# Mutating a nanobody against an Mth938-like domain

Target, an Mth938-like domain-containing protein from Alphaproteobacteria: MSDDQLHLPGQYAIDSYGNGGFRFADMSHKGSLLILPAAMSNWPVKDGDELIETQFTKIIEQADSIDILVLGMGDKMYIPPKPIRQMCKQAGIVIEFMSTSNAVRTYNVLLDEQRRIAAALIAIE

Starting binder, a 113-residue nanobody (VHH): DVQLQASGGGSVQAGGSLRLSCVASQNLGNNYGVGWYRQVPGSQRERVALIVWSIILYAGSVEGRFTISRDNAKNSIYLQMNNLKPEDSAVYYCRAQNGESYWGQGTQVTVSS

This is the structural model for those sequences.
């Protein structure tokens, strides 16, 4: 089943993660997850060590609505490449990168605090 | 601290063109995102065009008609506005940011029918 067409209006708390996916809003999504101010959708990114600028275009498009990007790097700690860190800084977005498990917890807390957030979460097993 | 000086606004008939310029007080290099915003009285300031690192973005209402560019050697940011419409009338502001955000003073663009 392809989740490439996932589009869920709004931002919902993430109930669980693992087995290559995430659960939220009484739904299951296989693959990485992109959470924008207006919608949650598939993020076609598999590894944190292969990040490139074009994978962040939708985030930059909404940068005036985003203060913080929570970036879940998977189960390994990689530092996002300089181009990614500079794109976010130049768009006025504070990037917070961490393991996906920590990113889920952080996203849920910031969502509950009604912060202006986006999240990009690499799926883990 | 970066100071920005915007110019090039004016009055033009619908279908005409204008080129806005924005000169920075110091070399911005590739470390600053740069953009143009516009505001009509009573409304929020709206982003028109943005350059961040290697990505260039436009508001849907201006795509295909406006072109943002930068010349780092001249510390300048430009907005070429073609096929202008009355709804493009606004005060236009340039912006530079790299964590902190700096704004130029506005330059008025008025497009008559």
């Amino acid at each position: 089943m392809s989740d490439d067409q996932l589009h869920l209006p709004g931002q919902y708390a993430i109930d669980s993660y693992g087995n290559g996916g995430f659960r939220f809003a009484d739904m299951s999504h296989k693959g990485s997850l992109l959470i924008l101010p207006a919608a949650m959708s598939n993020w076609p990114v598999k590894d944190g060590d292969e990040l490139i600028e074009t994978q962040f275009t939708k985030i930059i498009e909404q940068a005036d609505s985003i203060d913080i990007l929570v970036l879940g790097m998977g189960d390994k700690m990689y530092i996002p490449p300089k181009p990614i860190r500079q794109m976010c800084k130049q768009a006025g977005i504070v990037i917070e990168f961490m393991s996906t498990s920590n990113a889920v917890r952080t996203y849920n807390v910031l969502l509950d605090e009604q912060r202006r957030i986006a999240a990009a979460l690499i799926a883990i097993e | 601290d970066v100071q920005l000086q915007a110019s090039g606004g004016g009055s033009v008939q619908a279908g005409g063109s204008l080129r806005l310029s924005c000169v920075a007080s110091q070399n911005l290099g590739n470390n600053y995102g740069v953009g143009w915003y516009r505001q009509v009285p009573g409304s929020q300031r709206e982003r028109v065009a943005l350059i961040v690192w290697s990505i260039i973005l436009y508001a849907g209402s201006v795509e295909g008609r406006f072109t943002i560019s930068r010349d780092n050697a001249k510390n300048s940011i430009y907005l070429q506005m073609n096929n202008l419409k009355p709804e493009d009338s606004a005060v236009y502001y340039c912006r530079a940011q790299n964590g902190e955000s700096y704004w130029g003073q506005g330059t008025q663009v008025t497009v008559s029918s």

The site was mostly helical, comprising target residues E53, T54, T57, I60, E61, A63 and D64, then K82, P83, Q86, M87, K89, Q90 and A91, plus G92 in a loop. Numbering runs sequentially along each chain, without an antibody scheme, and all mutations were in the binder. Every structure and binding outcome here was computed, not measured.

At the start, the nanobody's CDR1 backbone hydrogen-bonded to target Q90, CDR2 lay across the helices, and CDR3 met target K89 through A91. Binder Y37 and R95 engaged target D64, while binder R47 reached the backbone of target E61. This design served as the first lead.

## Round 1: W53E

Computationally, the binder carrying W53E bound less well than the current lead. In CDR2, W53 had rested against target E53, P83, Q86 and M87, with a backbone hydrogen bond to Q90. The mutant could not be placed reliably. Glutamate probably covered too little of this partly nonpolar patch, and its charge may have been repelled by target E53.

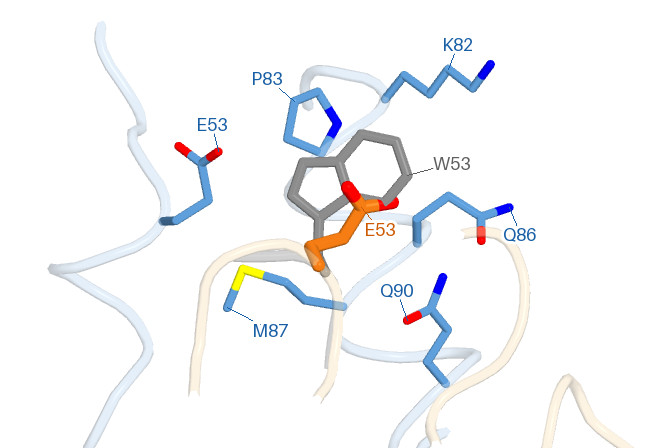
W53E overlaid on the earlier pose near target E53, P83, Q86, M87 and Q90, with the old side chain gray, the new one orange and target residues blue. The close-ups each come from a single predicted structure, whose polar contacts are dashed; some don't hold up in repeat predictions, and the text doesn't count them.

## Round 2: Y32R and L50I

Compared with the current lead, the binder carrying Y32R and L50I showed a predicted loss of affinity. Y32 in CDR1 had only grazed target Q90, as L50 in CDR2 had target I60. The model found no convincing arrangement for the mutant, which such faint contacts did not explain.

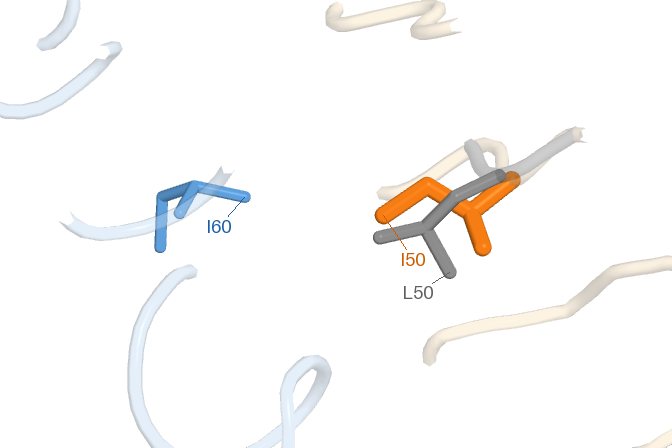
L50I beside target I60, overlaid on the earlier pose.

## Round 3: Y32R and N98I

Following Y32R and N98I, predicted binding was reduced. N98 in CDR3 had leaned on target K89, and again no dependable pose emerged. Arginine might sit poorly near that lysine's positive charge, and Y32R was common to this round and the previous one, but it was never tested alone.

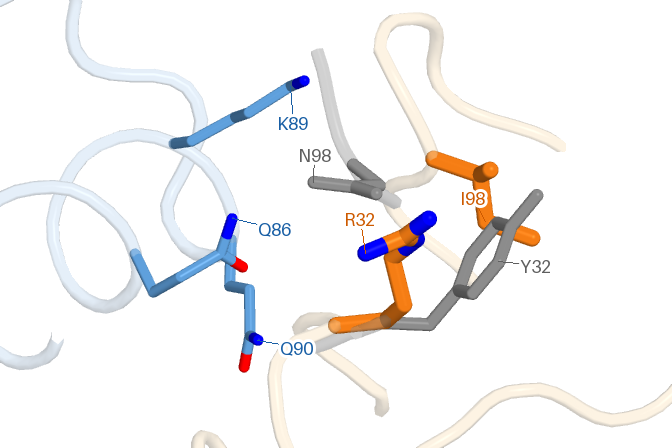
Y32R and N98I overlaid on the earlier pose near target Q86, K89 and Q90.

## Round 4: I55M and Q97H

In the model, the binder carrying I55M and Q97H bound far more favorably than the current lead, and replaced it. In CDR2, I55 had packed only against target E53, whereas M55 reached T57, I60 and M87. Methionine's longer, flexible chain plausibly fitted the nonpolar surface between the helices.

In CDR3, Q97 had contacted target Q90 and A91 and hydrogen-bonded to the Q90 backbone. H97 gave up that bond and lay against Q90 and G92. Binder S54 also gained a hydrogen bond to target E53, while three binder-to-target contacts faded: N31 to Q90, W53 to E53 and N98 to K89. This round could not divide the credit between the mutations.

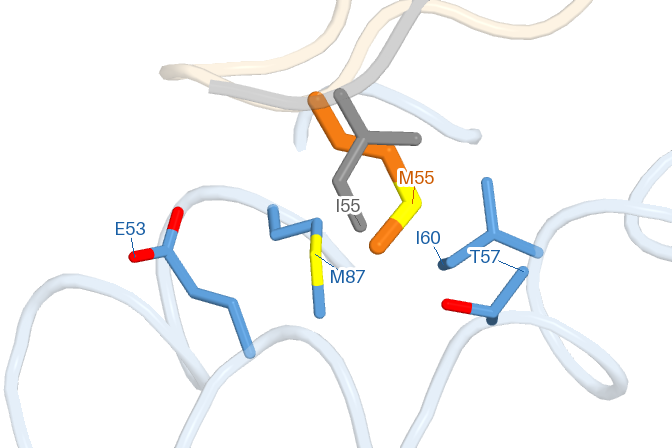
I55M among target E53, T57, I60 and M87.

## Round 5: W53Y and S54P

Against the new lead, the binder carrying W53Y and S54P showed a large drop in predicted affinity. Y53 kept the backbone bond to target Q90 but lost tryptophan's packing against P83, Q86 and M87. Proline, having no hydroxyl, could not maintain S54's bond to target E53. Binder R47 also lost a bond to the target I60 backbone, though binder N31 gained one to Q86. Either CDR2 change could have been costly.

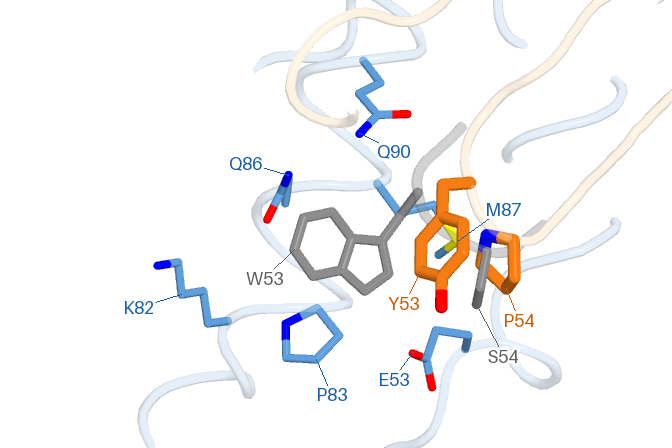
W53Y and S54P near target E53, P83, Q86, M87 and Q90.

## Round 6: G33N and W53Y

With G33N and W53Y, modeled binding was sharply reduced, and the binder's placement became uncertain. G33 in CDR1 had sat at the edge of target Q90. Adding a side chain there may have caused crowding, while tyrosine offered a smaller ring to the patch that tryptophan had covered.

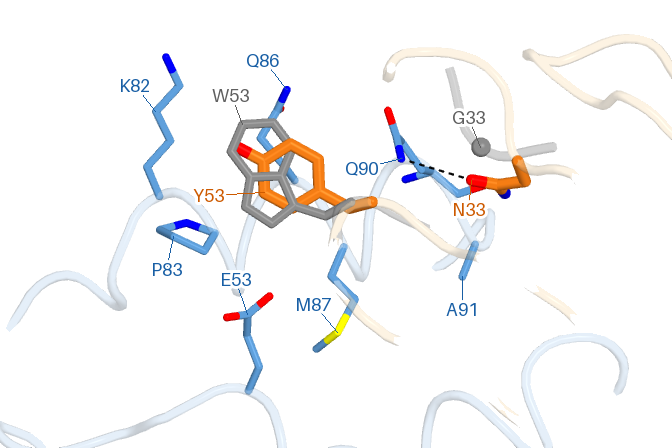
G33N and W53Y near target P83, Q86, M87, Q90 and A91.

## Round 7: N30Q and S54R

The binder carrying N30Q and S54R was computed to bind much less well than the current lead. N30 in CDR1 had bonded to target Q90 through its backbone, and S54 to target E53. No trustworthy pose remained. Arginine could in principle pair with E53, but it may have been too long for serine's spot, and the glutamine's share was unknown.

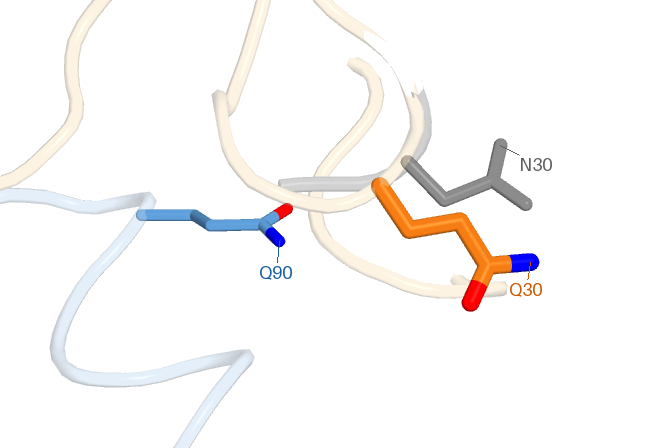
N30Q beside target Q90.

## Round 8: V52L and H97Y

Relative to the current lead, the binder carrying V52L and H97Y showed a steep predicted loss of affinity. V52 in CDR2 had nestled against target M87, Q90 and A91, and H97 against Q90 and G92. The model could not settle on a complex. Both replacements were larger, so crowding around target Q90 was a reasonable guess.

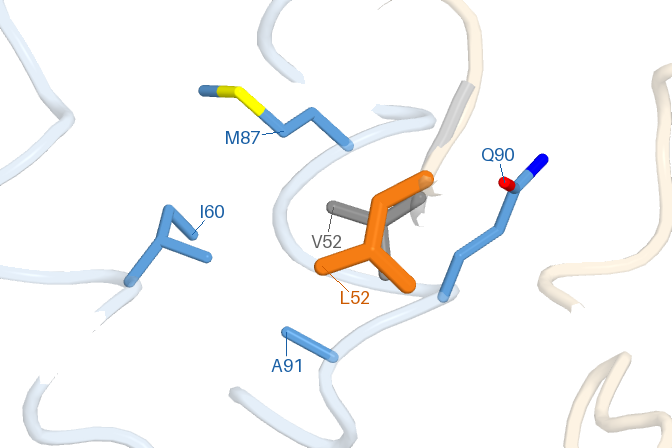
V52L near target I60, M87, Q90 and A91.

## Round 9: L50I

Following L50I alone, predicted binding was essentially unaltered, and the lead was kept. Isoleucine brushed target I60 just as leucine had. Binder Y37 lost its hydrogen bond to target D64 and binder R95 its salt bridge to the same residue, suggesting that those contacts contributed little. The result also cast more suspicion on Y32R in round 2, although the background had since changed.

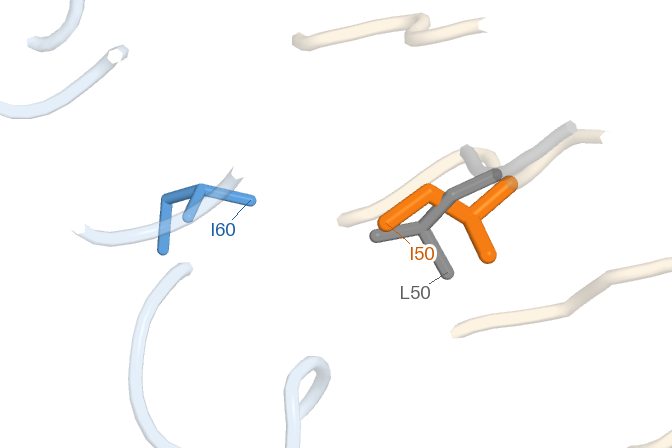
L50I next to target I60.

## Round 10: G33N

Computationally, the binder carrying only G33N bound far less favorably than the current lead. Glycine's light contact with target Q90 gave way to an unresolved pose, so this mutation was damaging even without W53Y. Glycine may have mattered because it left room for the target, or because it allowed a backbone shape that CDR1 needed.

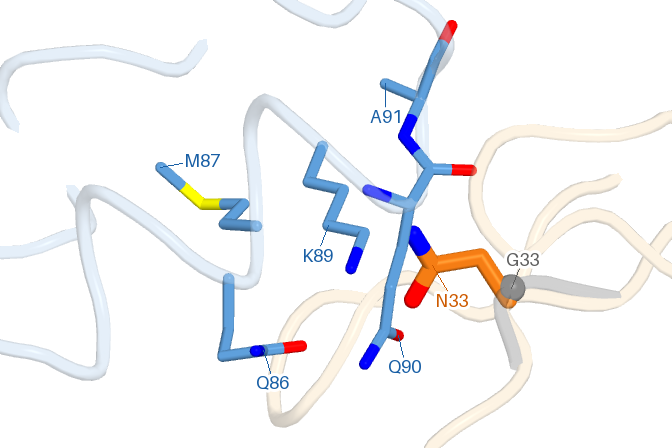
G33N overlaid on the earlier pose near target Q86, M87, K89, Q90 and A91.

## Round 11: V52G and N98V

Compared with the current lead, the binder carrying V52G and N98V showed a large loss of modeled affinity and had no reliable placement. N98 had by then been only skimming target K89. Glycine removed the whole side chain that had met target M87, Q90 and A91 and may have loosened CDR2, though N98V could also have contributed.

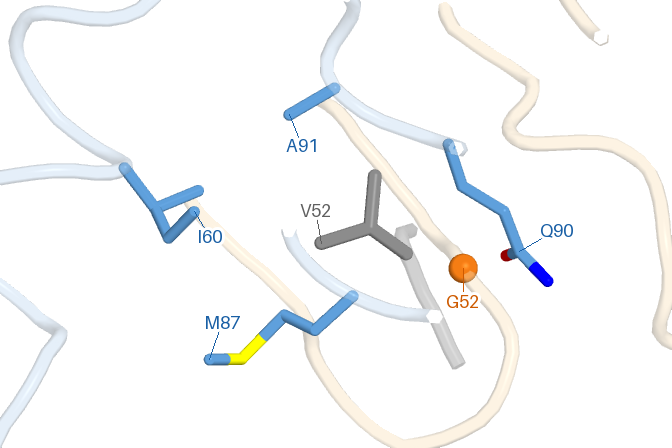
V52G overlaid on the earlier pose near target I60, M87, Q90 and A91.

## Round 12: V52W

After V52W, predicted binding was greatly reduced, with no credible complex. Tryptophan is nonpolar like valine but much bulkier. The space against target M87, Q90 and A91 was probably too shallow for its double ring.

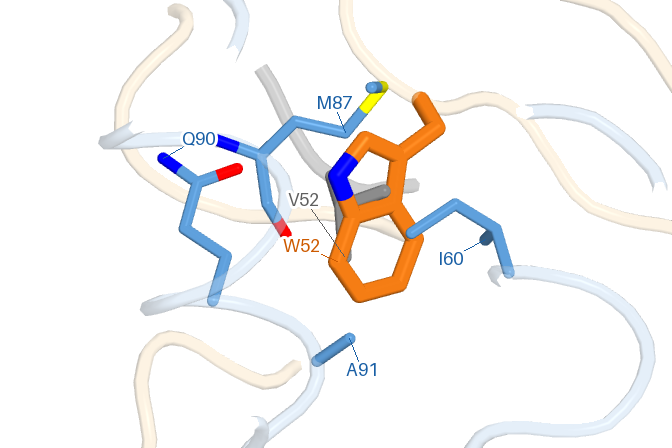
V52W beside target I60, M87, Q90 and A91.

## Round 13: V52D

The binder carrying V52D was predicted to bind far worse than the current lead, and its position was unclear. Aspartate is close to valine in size, which pointed to chemistry as the problem. Burying a carboxylate against target M87 and A91 would likely strip away its water without supplying a charged partner.

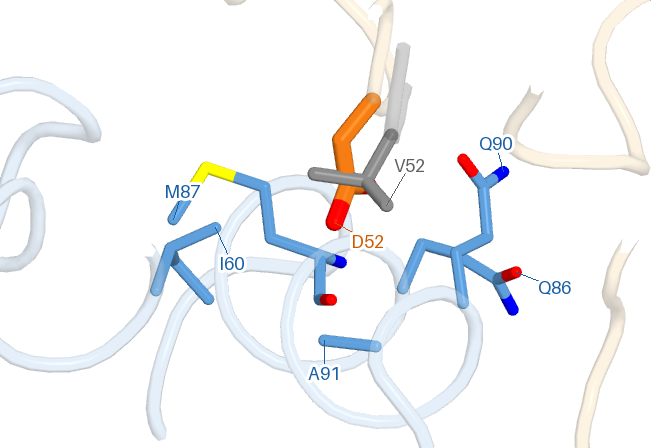
V52D near target I60, Q86, M87, Q90 and A91.

## Round 14: V52L

Against the current lead, the binder carrying V52L alone showed a major loss of computed affinity. It too lacked a dependable pose, so H97Y was not needed to explain round 8. Leucine kept valine's nonpolar character but reached farther, apparently too far for the space beside target M87, Q90 and A91.

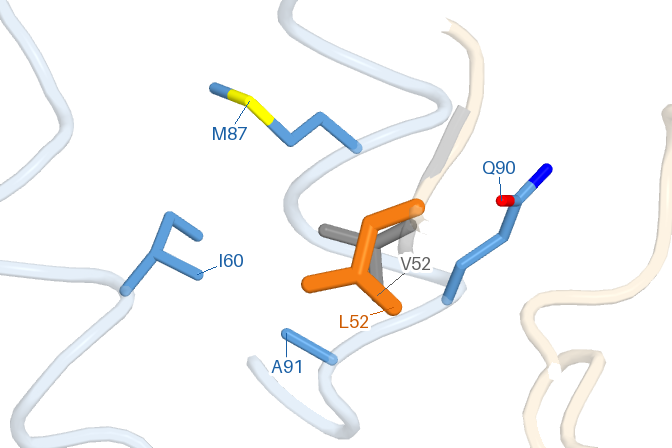
V52L against target I60, M87, Q90 and A91.

## Round 15: Y32L and G99A

Following Y32L and G99A, predicted binding fell sharply. L32 grazed target Q90 as tyrosine had, but A99 in CDR3 lost glycine's faint contact with target K89. More tellingly, binder H97 came away from target Q90 and G92. Either mutation might have shifted CDR3, by changing its support or restricting its backbone.

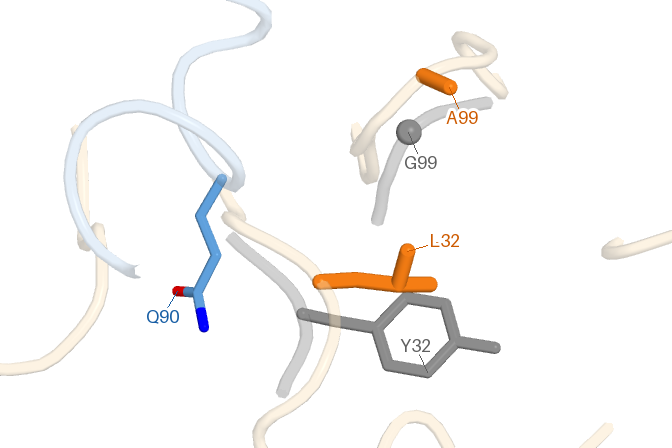
Y32L and G99A, with target Q90.

## Round 16: R95H

In the model, the binder carrying R95H bound more favorably than the current lead and took its place. R95 in CDR3 had formed a salt bridge with target D64, whereas H95 made no lasting contact with the target. Meanwhile, binder H97 gained a hydrogen bond to the target K89 backbone. The shorter residue may have let CDR3 settle better, and, as round 9 had suggested, the salt bridge seemed dispensable.

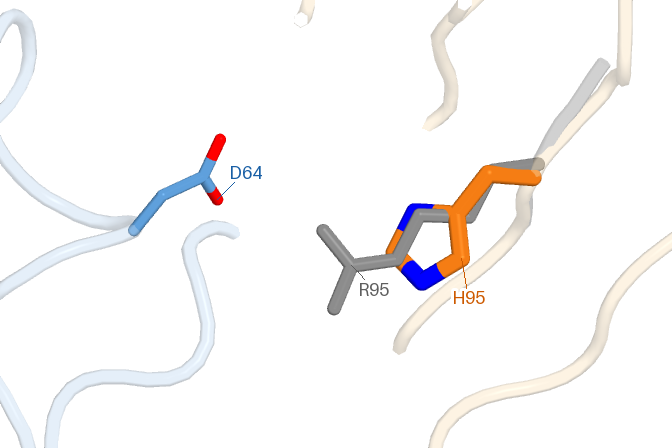
R95H near target D64.

## Round 17: N31L and S54G

Compared with the new lead, the binder carrying N31L and S54G showed a large predicted loss of affinity and adopted a different pose. N31 in CDR1 had lightly touched target Q86 and Q90, while L31 held no consistent contact. G54 lost serine's bond to target E53 and only brushed target N42. That bond may have helped position CDR2, but the two mutations were not separated.

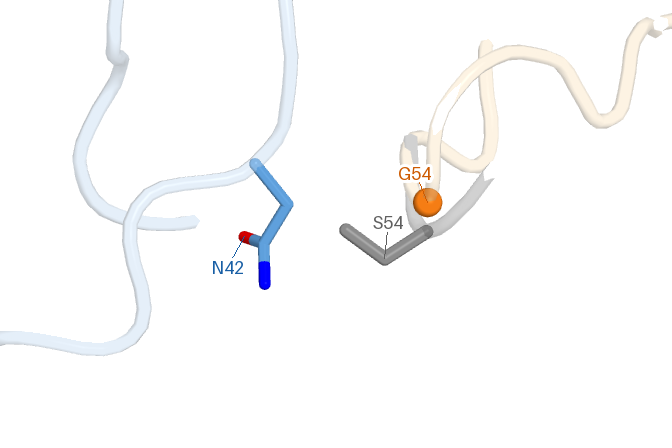
S54G near target N42, with the old binder overlaid on the new pose.

## Round 18: M55I

Following M55I, modeled binding was strongly reduced. Methionine had spanned target E53, T57, I60 and M87, while the restored isoleucine reached only E53 and M87. Binder W53 regained its contact with target E53, which did not compensate. This reversion isolated the value of M55, which probably lay in its reach toward T57 and I60.

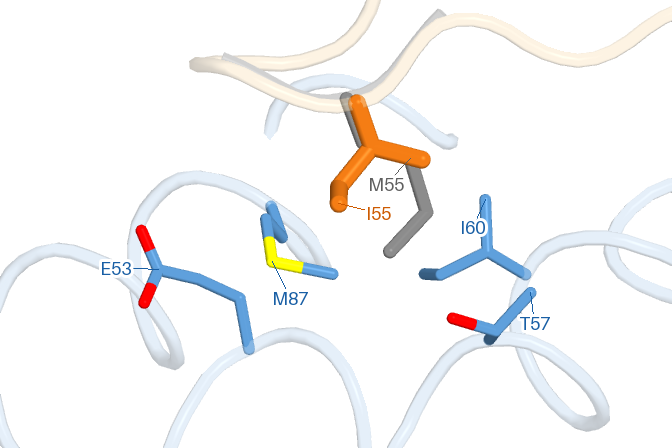
M55I among target E53, T57, I60 and M87.

## Round 19: N30D and V52A

Computationally, the binder carrying N30D and V52A bound more favorably than the current lead and succeeded it. D30 preserved the backbone bond to target Q90, and A52 still packed against M87 and Q90 but no longer A91. Alanine may have eased a tight fit while keeping some nonpolar contact, and aspartate may have suited the nearby lysines of the target. No new contact accounted for the gain, and neither mutation was tested alone.

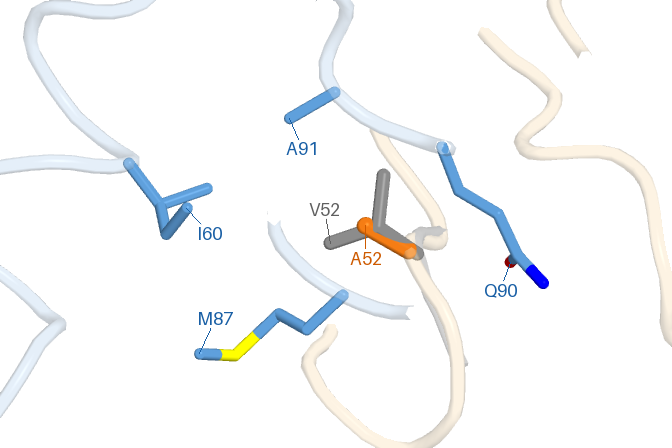
V52A beside target I60, M87, Q90 and A91.

## The final design

The best design overall carried N30D, V52A, I55M, R95H and Q97H. It was predicted to bind far better than the starting nanobody, with a confidently modeled interface.

Final binder: DVQLQASGGGSVQAGGSLRLSCVASQNLGDNYGVGWYRQVPGSQRERVALIAWSMILYAGSVEGRFTISRDNAKNSIYLQMNNLKPEDSAVYYCHAHNGESYWGQGTQVTVSS

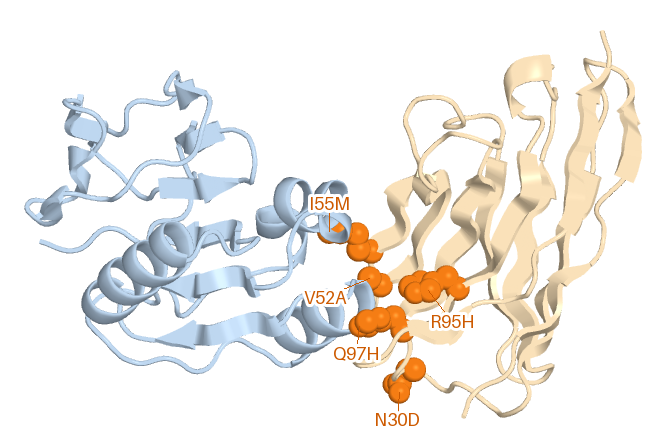
The final complex, with the target pale blue, the binder pale orange and side chains that differ from the start shown as orange spheres.

## What this target wants

The predictions favored a closely fitted CDR2. Its best-supported features were a long, flexible methionine at binder 55, reaching target T57, I60 and M87, and tryptophan at binder 53, covering target P83, Q86 and M87. Binder 52 appeared to need a small nonpolar side chain, valine or alanine. Serine at binder 54 supplied a hydrogen bond to target E53, though its replacements were only tested in pairs.

Around target Q90, the favored design had backbone hydrogen bonds from binder D30 and W53, glycine at 33, and histidine at 97, which also bonded to the target K89 backbone. Histidine was preferred at binder 95 despite the lost salt bridge. Binder Y37, R47 and L57 completed the interface along target I60, E61 and D64.

The predictions argued against leucine, tryptophan or aspartate at binder 52, glutamate at 53, isoleucine at 55 and asparagine at 33. Paired mutations also raised doubts about changing Y32 or G99, or using glycine at 52 or tyrosine at 53. Overall, they favored filling the nonpolar surface between the helices while keeping extra bulk away from target Q90.